Designing a nanobody against an acyl carrier protein

The site on this acyl carrier protein from Paraburkholderia mixes acidic side chains with exposed hydrophobic ones. Covering a hydrophobic patch is generally favorable, but stripping water from the carboxylates beside it has a cost, and a binder must manage both at once. All structures and binding effects here are computed, and none has been measured.

Target sequence: MIETAVQKAIALQFGLGDASVNLDAPLSEYDADSLDLVELVMTIEDELDIEIPDDEFGDITLGTKLAGLTGRKLVEIATKFKG

Starting nanobody (VHH): QVQLVESGGGLVQAGGSLRLSCTASGYTGIFDKMAWYRQAPGKERELVAAIKSSGKINYADSVKGRFTISRDNTKNTVSLQMDSLKPEDTAVYYCNAASYDEVTRRLYEFWGQGTQVTVSS

Structure prediction before any mutation:
């Protein structure tokens, strides 16, 4: 259910309908910025009842470092902390 | 202390229009994002529209072409013009304002108390 939770979180963050979110699409496709990432991670943490350390997103949170970040990567990170 | 105050909700017939407004007080800056969310009974809260300080706008698919978001950065005010309203637009509408300080990694996020919008058929 981790993939479903991440898809739902992305849909919620960017106002996408119930259609399946493409986890392999970069978040830059939605014009995501660092605020979007922080809010998206908080949504994922709440849905999965986990905590994701800030350092998982170290260099990629500095504004222009969101290039290439995907929902698939968020699934990988969440899986690491879901146990 | 930052407070967000919504206004403009109410009862309107299907096909009608309503304009929501929200002003943030007590914040000394320009929010990175101001937005409207809504929550209908028994449903999860969903994004309606967001507008960034850059001028970038994001609309939920369900409201594209019917709703228009705008902001006035000098007054920290966000507005939502809602046209061609449908019964499924019935919900409590919440104002949201947020900023993220990348240097300190600190999120500033605030929510209003909500304003009811009811669209009768």
């Amino acid at each position: 259910m981790i993939e479903t939770a991440v898809q739902k979180a992305i849909a919620l963050q960017f106002g996408l309908g119930d259609a399946s979110v493409n986890l392999d699409a970069p978040l830059s496709e939605y014009d995501a910025d660092s605020l979007d990432l922080v809010e998206l991670v908080m949504t994922i943490e709440d849905e999965l009842d986990i905590e994701i350390p800030d350092d998982e997103f170290g260099d990629i949170t500095l504004g222009t470092k969101l290039a290439g970040l995907t929902g698939r990567k968020l699934v990988e990170i969440a899986t690491k902390f879901k146990g | 202390q930052v407070q967000l105050v919504e206004s403009g909700g109410g009862l309107v017939q299907a096909g009608g229009s309503l304009r929501l407004s929200c002003t943030a007080s007590g914040y000394t800056g320009i929010f990175d994002k101001m937005a409207w969310y809504r929550q209908a009974p028994g449903k999860e809260r969903e994004l309606v529209a967001a507008i960034k300080s850059s001028g970038k706008i994001n609309y939920a698919d369900s409201v594209k072409g019917r709703f228009t978001i705008s902001r006035d950065n000098t007054k920290n005010t966000v507005s939502l013009q809602m046209d061609s309203l449908k019964p499924e637009d019935t919900a409590v509408y919440y104002c949201n304002a947020a900023s993220y300080d990348e240097v300190t990694r600190r999120l500033y996020e605030f929510w209003g108390q909500g304003t009811q919008v009811t669209v009768s058929s």

Residues are numbered sequentially along each chain, not by an antibody scheme. Every replacement is in the binder, and each variant is compared with the baseline, the best design up to that point.

1. Binder Lys33, in CDR1, forms a salt bridge with target Glu39, while Glu102, in CDR3, hydrogen-bonds to target Ser34 and the Gly63 backbone. What does Lys33His/Glu102Gln do? Result: The variant ranks far lower, and the model cannot place it reliably. Histidine is shorter than lysine and mostly uncharged, so a lost salt bridge is plausible, though either replacement could be responsible.

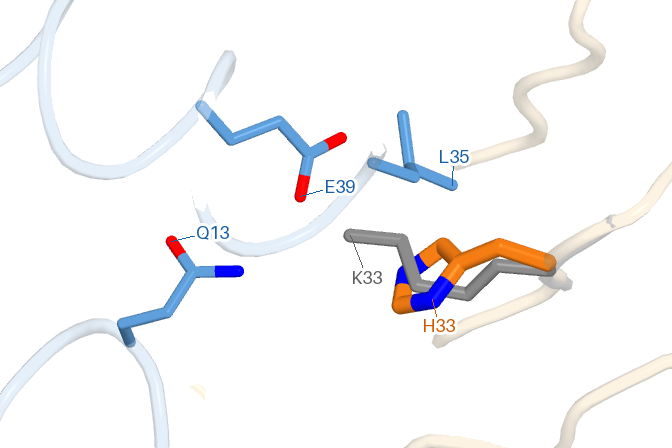
Lys33His overlaid on the baseline pose near target Gln13, Leu35 and Glu39, with the old side chain gray, the new one orange and target residues blue. Only one of the repeated predictions is pictured each time, with dashes for its possible hydrogen bonds; the discussion ignores those that don't recur across predictions.

2. Ser99, in CDR3, only grazes target Leu35. How does Ser99Lys fare? Result: The ranking is essentially unchanged, and the baseline stays. Lys99 finds no lasting partner, and binder Lys56 loses its salt bridge to target Asp31. Extra positive charge seems to offer little without an acid to pair with.

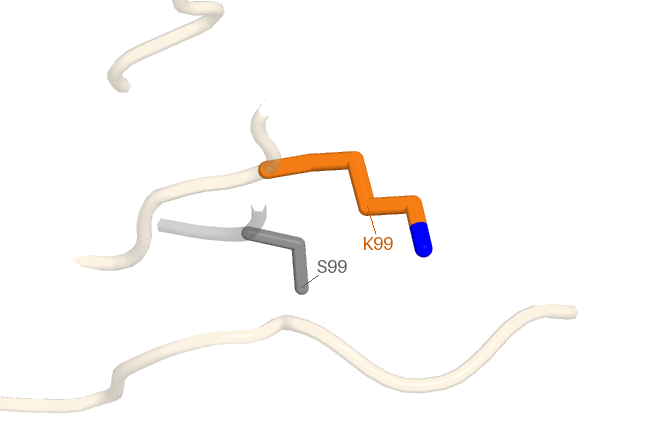
Ser99Lys, with no target residue close enough to draw.

3. Asn58, in CDR2, brushes target Phe14, and Tyr100, in CDR3, rests against target Ser34, Leu35 and Val38. What follows from Asn58Ser/Tyr100Ser? Result: Binding is predicted to be worse, and no dependable pose emerges. Serine probably cannot cover the hydrophobic patch as the ring does, although position 58 may also matter.

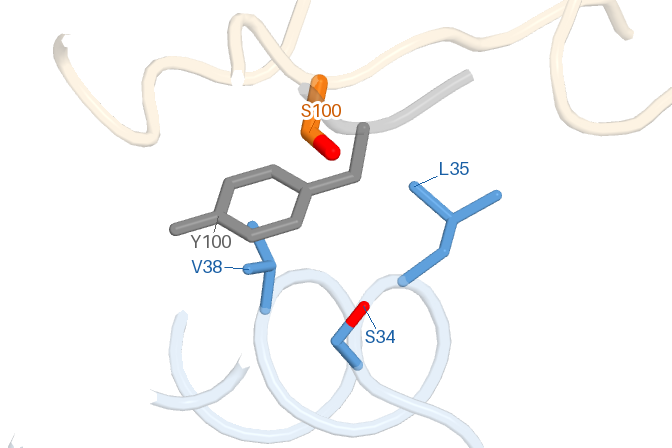
Tyr100Ser beside target Ser34, Leu35 and Val38.

4. Ser99Gly/Tyr100Val alters both CDR3 neighbors of target Leu35. How does the model respond? Result: It ranks the variant lower and leaves its placement uncertain. Valine is hydrophobic but lacks tyrosine's reach, and glycine may loosen the loop.

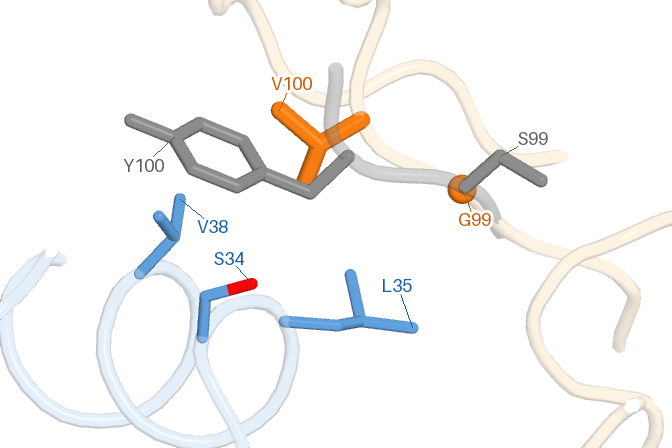
Tyr100Val and Ser99Gly with target Ser34, Leu35 and Val38.

5. Asn58Leu/Ser99Val puts hydrophobic side chains at two positions in light contact with target Phe14 and Leu35. What is the effect? Result: This variant is less likely to bind, by the model, and has no trustworthy pose. Without contacts to inspect, the cause remains open.

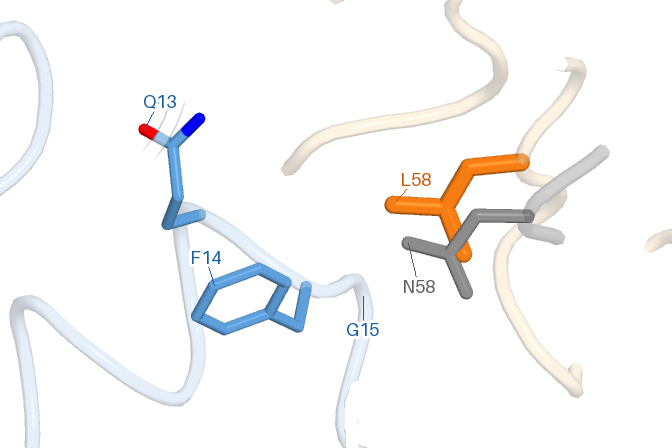
Asn58Leu near target Gln13, Phe14 and Gly15.

6. Lys33 pairs with target Glu39, and Arg105, in CDR3, skims target Asp54 and Gly58. What about Lys33Met/Arg105Val? Result: The ranking falls steeply, with no reliable pose. Methionine keeps much of lysine's shape without its charge, which again points toward the salt bridge, but a second positive charge disappears with it.

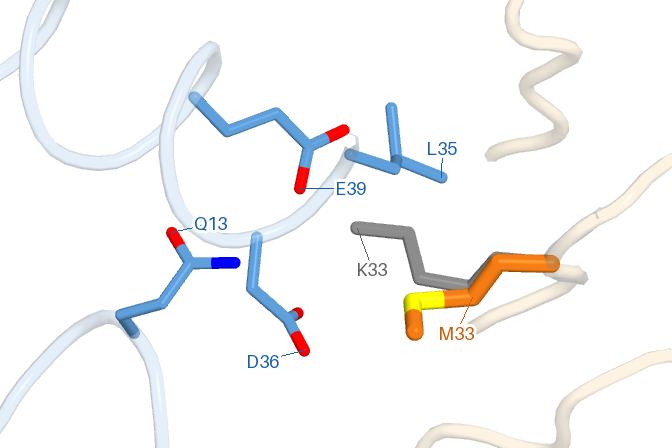
Lys33Met overlaid on the baseline pose near target Leu35, Asp36 and Glu39.

7. Lys33Asn/Glu102Ile changes the partners of target Glu39 and Ser34 in another way. Where does it rank? Result: It ranks lower, and its position on the target is unresolved. Asparagine cannot form a salt bridge, and isoleucine cannot make side-chain hydrogen bonds, so this variant alone cannot tell the two effects apart.

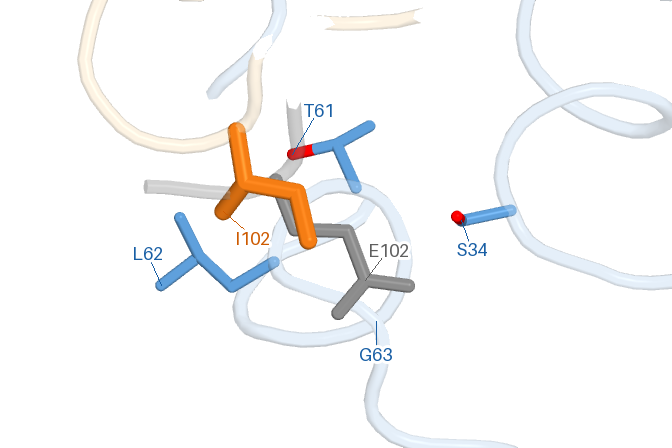
Glu102Ile among target Ser34, Thr61, Leu62 and Gly63.

8. What happens with Glu102Ile alone, at the position that bonds to target Ser34 and Gly63? Result: Predicted binding is about the same, and the baseline is kept. Ile102 packs against target Thr61 and Leu62, perhaps making up for the hydrogen bonds, while the Lys56 bridge to target Asp31 lapses. This implicates Lys33Asn in the previous variant's decline.

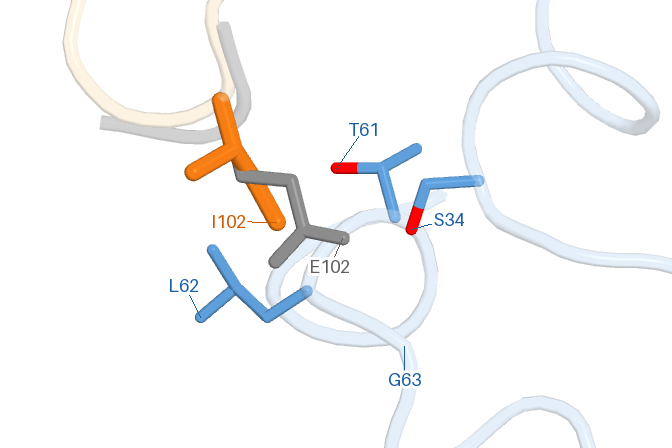
Glu102Ile as a single replacement, with target Ser34, Thr61, Leu62 and Gly63.

9. Lys52, in CDR2, forms salt bridges with target Asp33 and Asp36, and Tyr100 covers target Leu35 and Val38. How does Lys52Glu/Tyr100Gly compare? Result: The model predicts much worse binding and settles on no clear pose. Glutamate would face two like charges, and glycine leaves nothing to pack with; both may contribute.

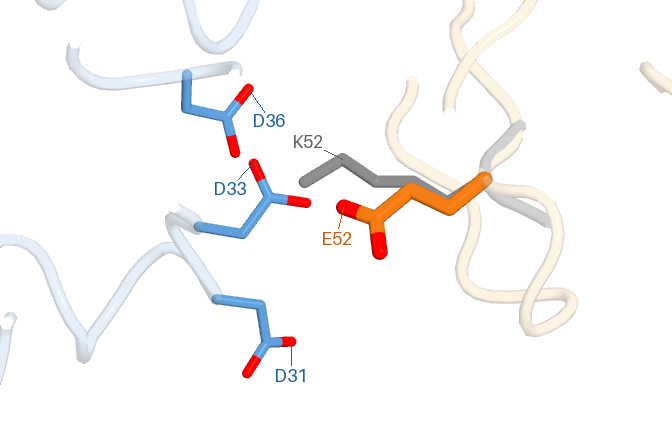
Lys52Glu overlaid on the baseline pose beside target Asp31, Asp33 and Asp36.

10. Asn58Phe/Tyr100Asp adds a ring near target Phe14 and exchanges the one on target Leu35 and Val38 for an acid. What comes of it? Result: It ranks far lower, without a credible pose. Aspartate probably suits neither the hydrophobic patch nor its acidic surroundings, though Phe58 may share the blame.

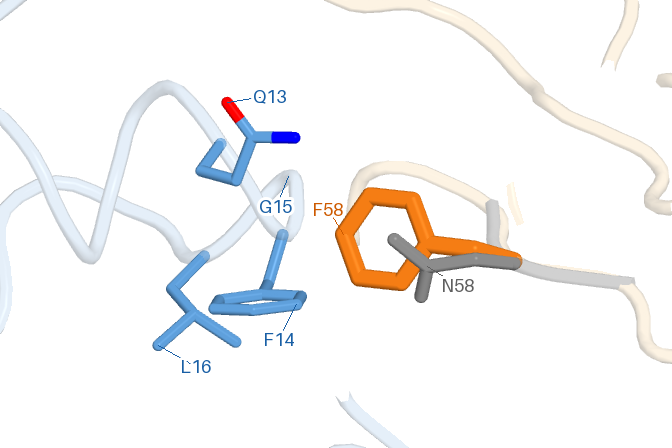
Asn58Phe overlaid on the baseline pose near target Gln13, Phe14, Gly15 and Leu16.

11. Binder Asp32, in CDR1, lies at the edge of target Leu35, and Lys52 bridges the two target aspartates. What does Asp32Trp/Lys52Pro bring? Result: By the model, binding becomes far less likely, and the pose is uncertain. Proline removes the charge and may distort CDR2, while tryptophan's own effect is unknown.

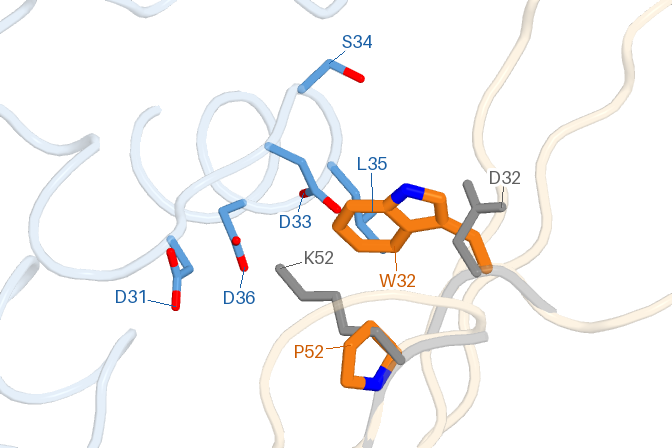
Lys52Pro and Asp32Trp overlaid on the baseline pose near target Asp33, Leu35 and Asp36.

12. Ser54, in CDR2, has no consistent contact with the target. What does Ser54Tyr change? Result: The variant is predicted to bind better and becomes the baseline. Tyr54 hydrogen-bonds to target Asp33, and binder Lys56 trades its Asp31 salt bridge for a hydrogen bond to the target's Tyr30 backbone. Tyrosine's longer reach probably brings a donor to a carboxylate that serine misses.

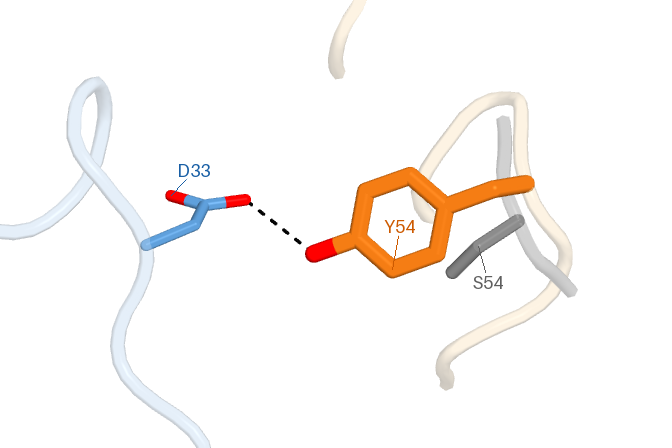
Ser54Tyr with target Asp33.

13. Asn58 now sits lightly against target Tyr30. How does Asn58Gln, one methylene longer, perform? Result: It ranks lower. Gln58 does form a hydrogen bond to the target's Phe14 backbone, so the contacts do not explain the decline. A new bond is no guarantee of a better prediction.

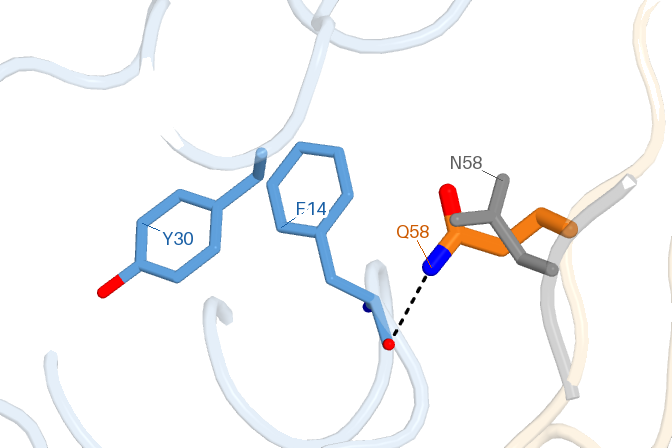
Asn58Gln with target Phe14 and Tyr30.

14. Lys52 pairs with target Asp33 and Asp36, while Glu109, in CDR3, lies near the like-charged target Glu39. What is the outcome of Lys52Arg/Glu109Pro? Result: It ranks higher, and both replacements join Tyr54 in the baseline. Arg52 keeps both salt bridges and also packs against target Leu35, while Pro109 makes no stable contact. Binder Lys33 now packs against Glu39, Tyr37 meets target Leu12, and Lys56 bridges to Asp33. The hydrogen bonds from Tyr54 to Asp33 and Lys56 to Tyr30 are lost, as is binder Ala98's contact with Leu35. Arginine's broader reach, relief of repulsion, or both could explain the gain.

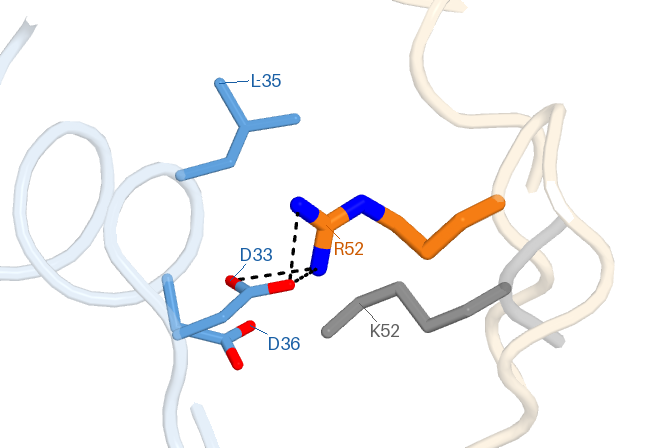
Lys52Arg with target Asp33, Leu35 and Asp36.

15. Arg52 engages target Asp33, Asp36 and Leu35, and Tyr59, in CDR2, grazes target Phe14. How does Arg52Trp/Tyr59Ile fare? Result: Predicted binding is far worse, with no convincing placement. Tryptophan offers bulk but no charge for the aspartates, a likely cause, although Ile59 is not tested separately.

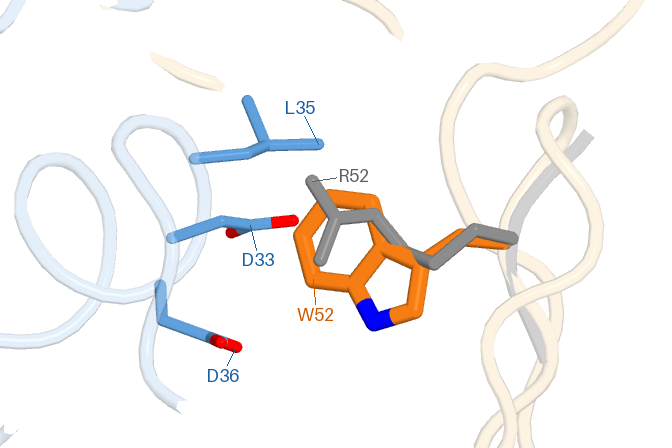
Arg52Trp overlaid on the baseline pose near target Asp33, Leu35 and Asp36.

16. Tyr54 currently lacks a steady partner, and Asn58 brushes target Gln13 and Phe14. What does Tyr54Ser/Asn58Arg do? Result: The variant ranks much lower. It adopts a different pose, in which Ser54 hydrogen-bonds to target Asp46, while Arg58 bridges to target Glu45 and Asp54, packs against Met42 and bonds to the Ile52 backbone. These contacts belong to another arrangement, so they cannot be read as additions to the baseline interface.

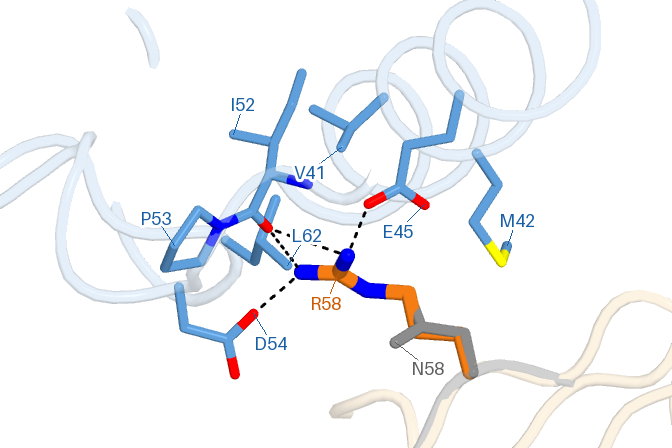
Asn58Arg near target Met42, Glu45, Ile52 and Asp54, with the old binder overlaid on the new pose.

17. Tyr59 makes only marginal contact with target Phe14. What happens when Tyr59Phe removes its hydroxyl? Result: The ranking holds level, and the baseline stands. Phe59 stays just as marginal, suggesting that the hydroxyl matters little. Tyr54 regains its bond to target Asp33, Arg105 packs against target Asp54, and Tyr100 leaves target Thr61.

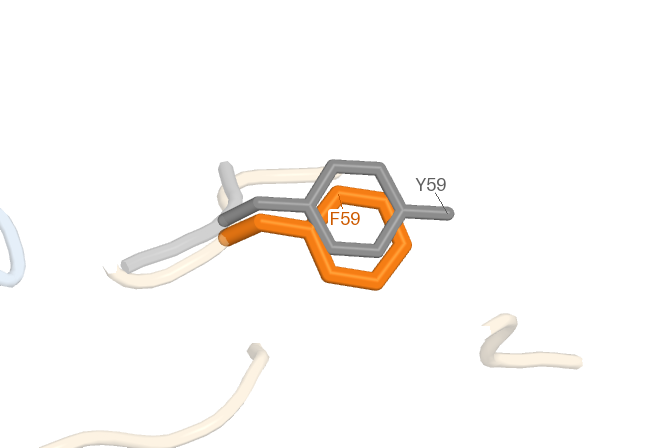
Tyr59Phe, with no target residue near enough to show.

18. Asp32 skims target Leu35, and Arg105 now hydrogen-bonds to and packs against target Thr61. What follows from Asp32Glu/Arg105Trp? Result: The variant is predicted to bind worse. Glu32 packs against Leu35 and Trp105 against target Asp54 and Ile60, but both Tyr100 and position 105 lose Thr61. The new packing may not repay those losses and the removal of a positive charge.

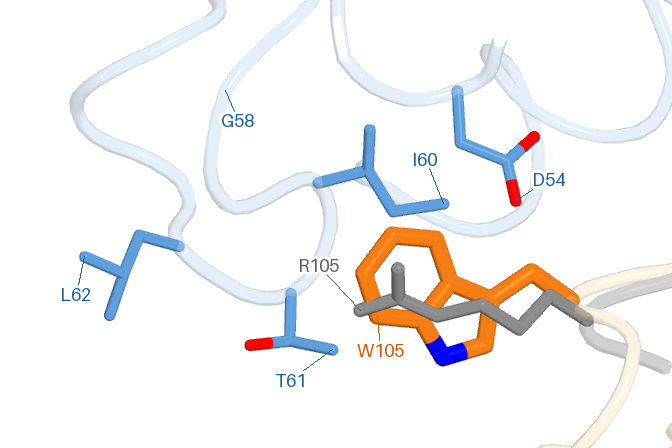
Arg105Trp with target Asp54, Ile60, Thr61 and Leu62.

The best design overall is variant 14, carrying Lys52Arg/Ser54Tyr/Glu109Pro. It ranks far higher than the start, and its predicted interface is moderately confident.

Final sequence: QVQLVESGGGLVQAGGSLRLSCTASGYTGIFDKMAWYRQAPGKERELVAAIRSYGKINYADSVKGRFTISRDNTKNTVSLQMDSLKPEDTAVYYCNAASYDEVTRRLYPFWGQGTQVTVSS

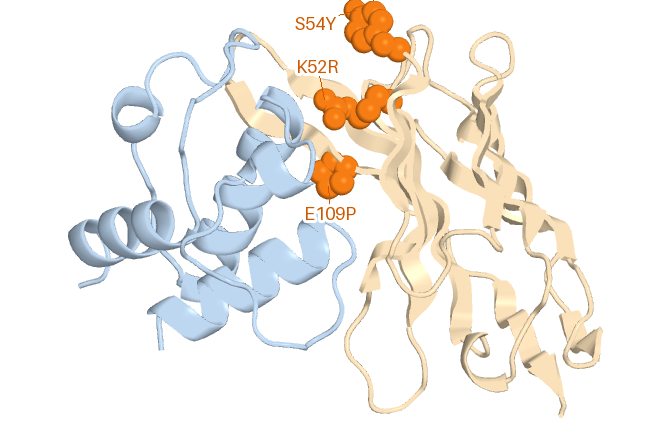
The final complex, with the target pale blue, the binder pale orange and the side chains that differ from the start as orange spheres.

The predictions favor positive charges placed directly against this target's acids: binder Lys33 at Glu39, Arg52 and Lys56 at Asp33 and Asp36, and Arg106 at Glu45. They also favor hydrophobic cover for target Leu35 and Val38, supplied by the ring of Tyr100, with Leu107 helping at Leu35. Binder Arg105 holds target Thr61, and tyrosine is preferred to serine at position 54, although its hydrogen bond comes and goes. The framework contributes contacts that no variant tests: Tyr37 with target Leu12, Glu44 with Lys8, and Leu47, Ala60 and Asp61 with Gly15.

The predictions argue against losing the positive charge at 33 or 52, shrinking Tyr100, or replacing Asn58, and an acid beside target Glu39 is probably best avoided. Most of that evidence comes from paired replacements, so it is less certain for any one position. Lysine at 99, isoleucine at 102 and phenylalanine at 59 are tolerated without predicted gain.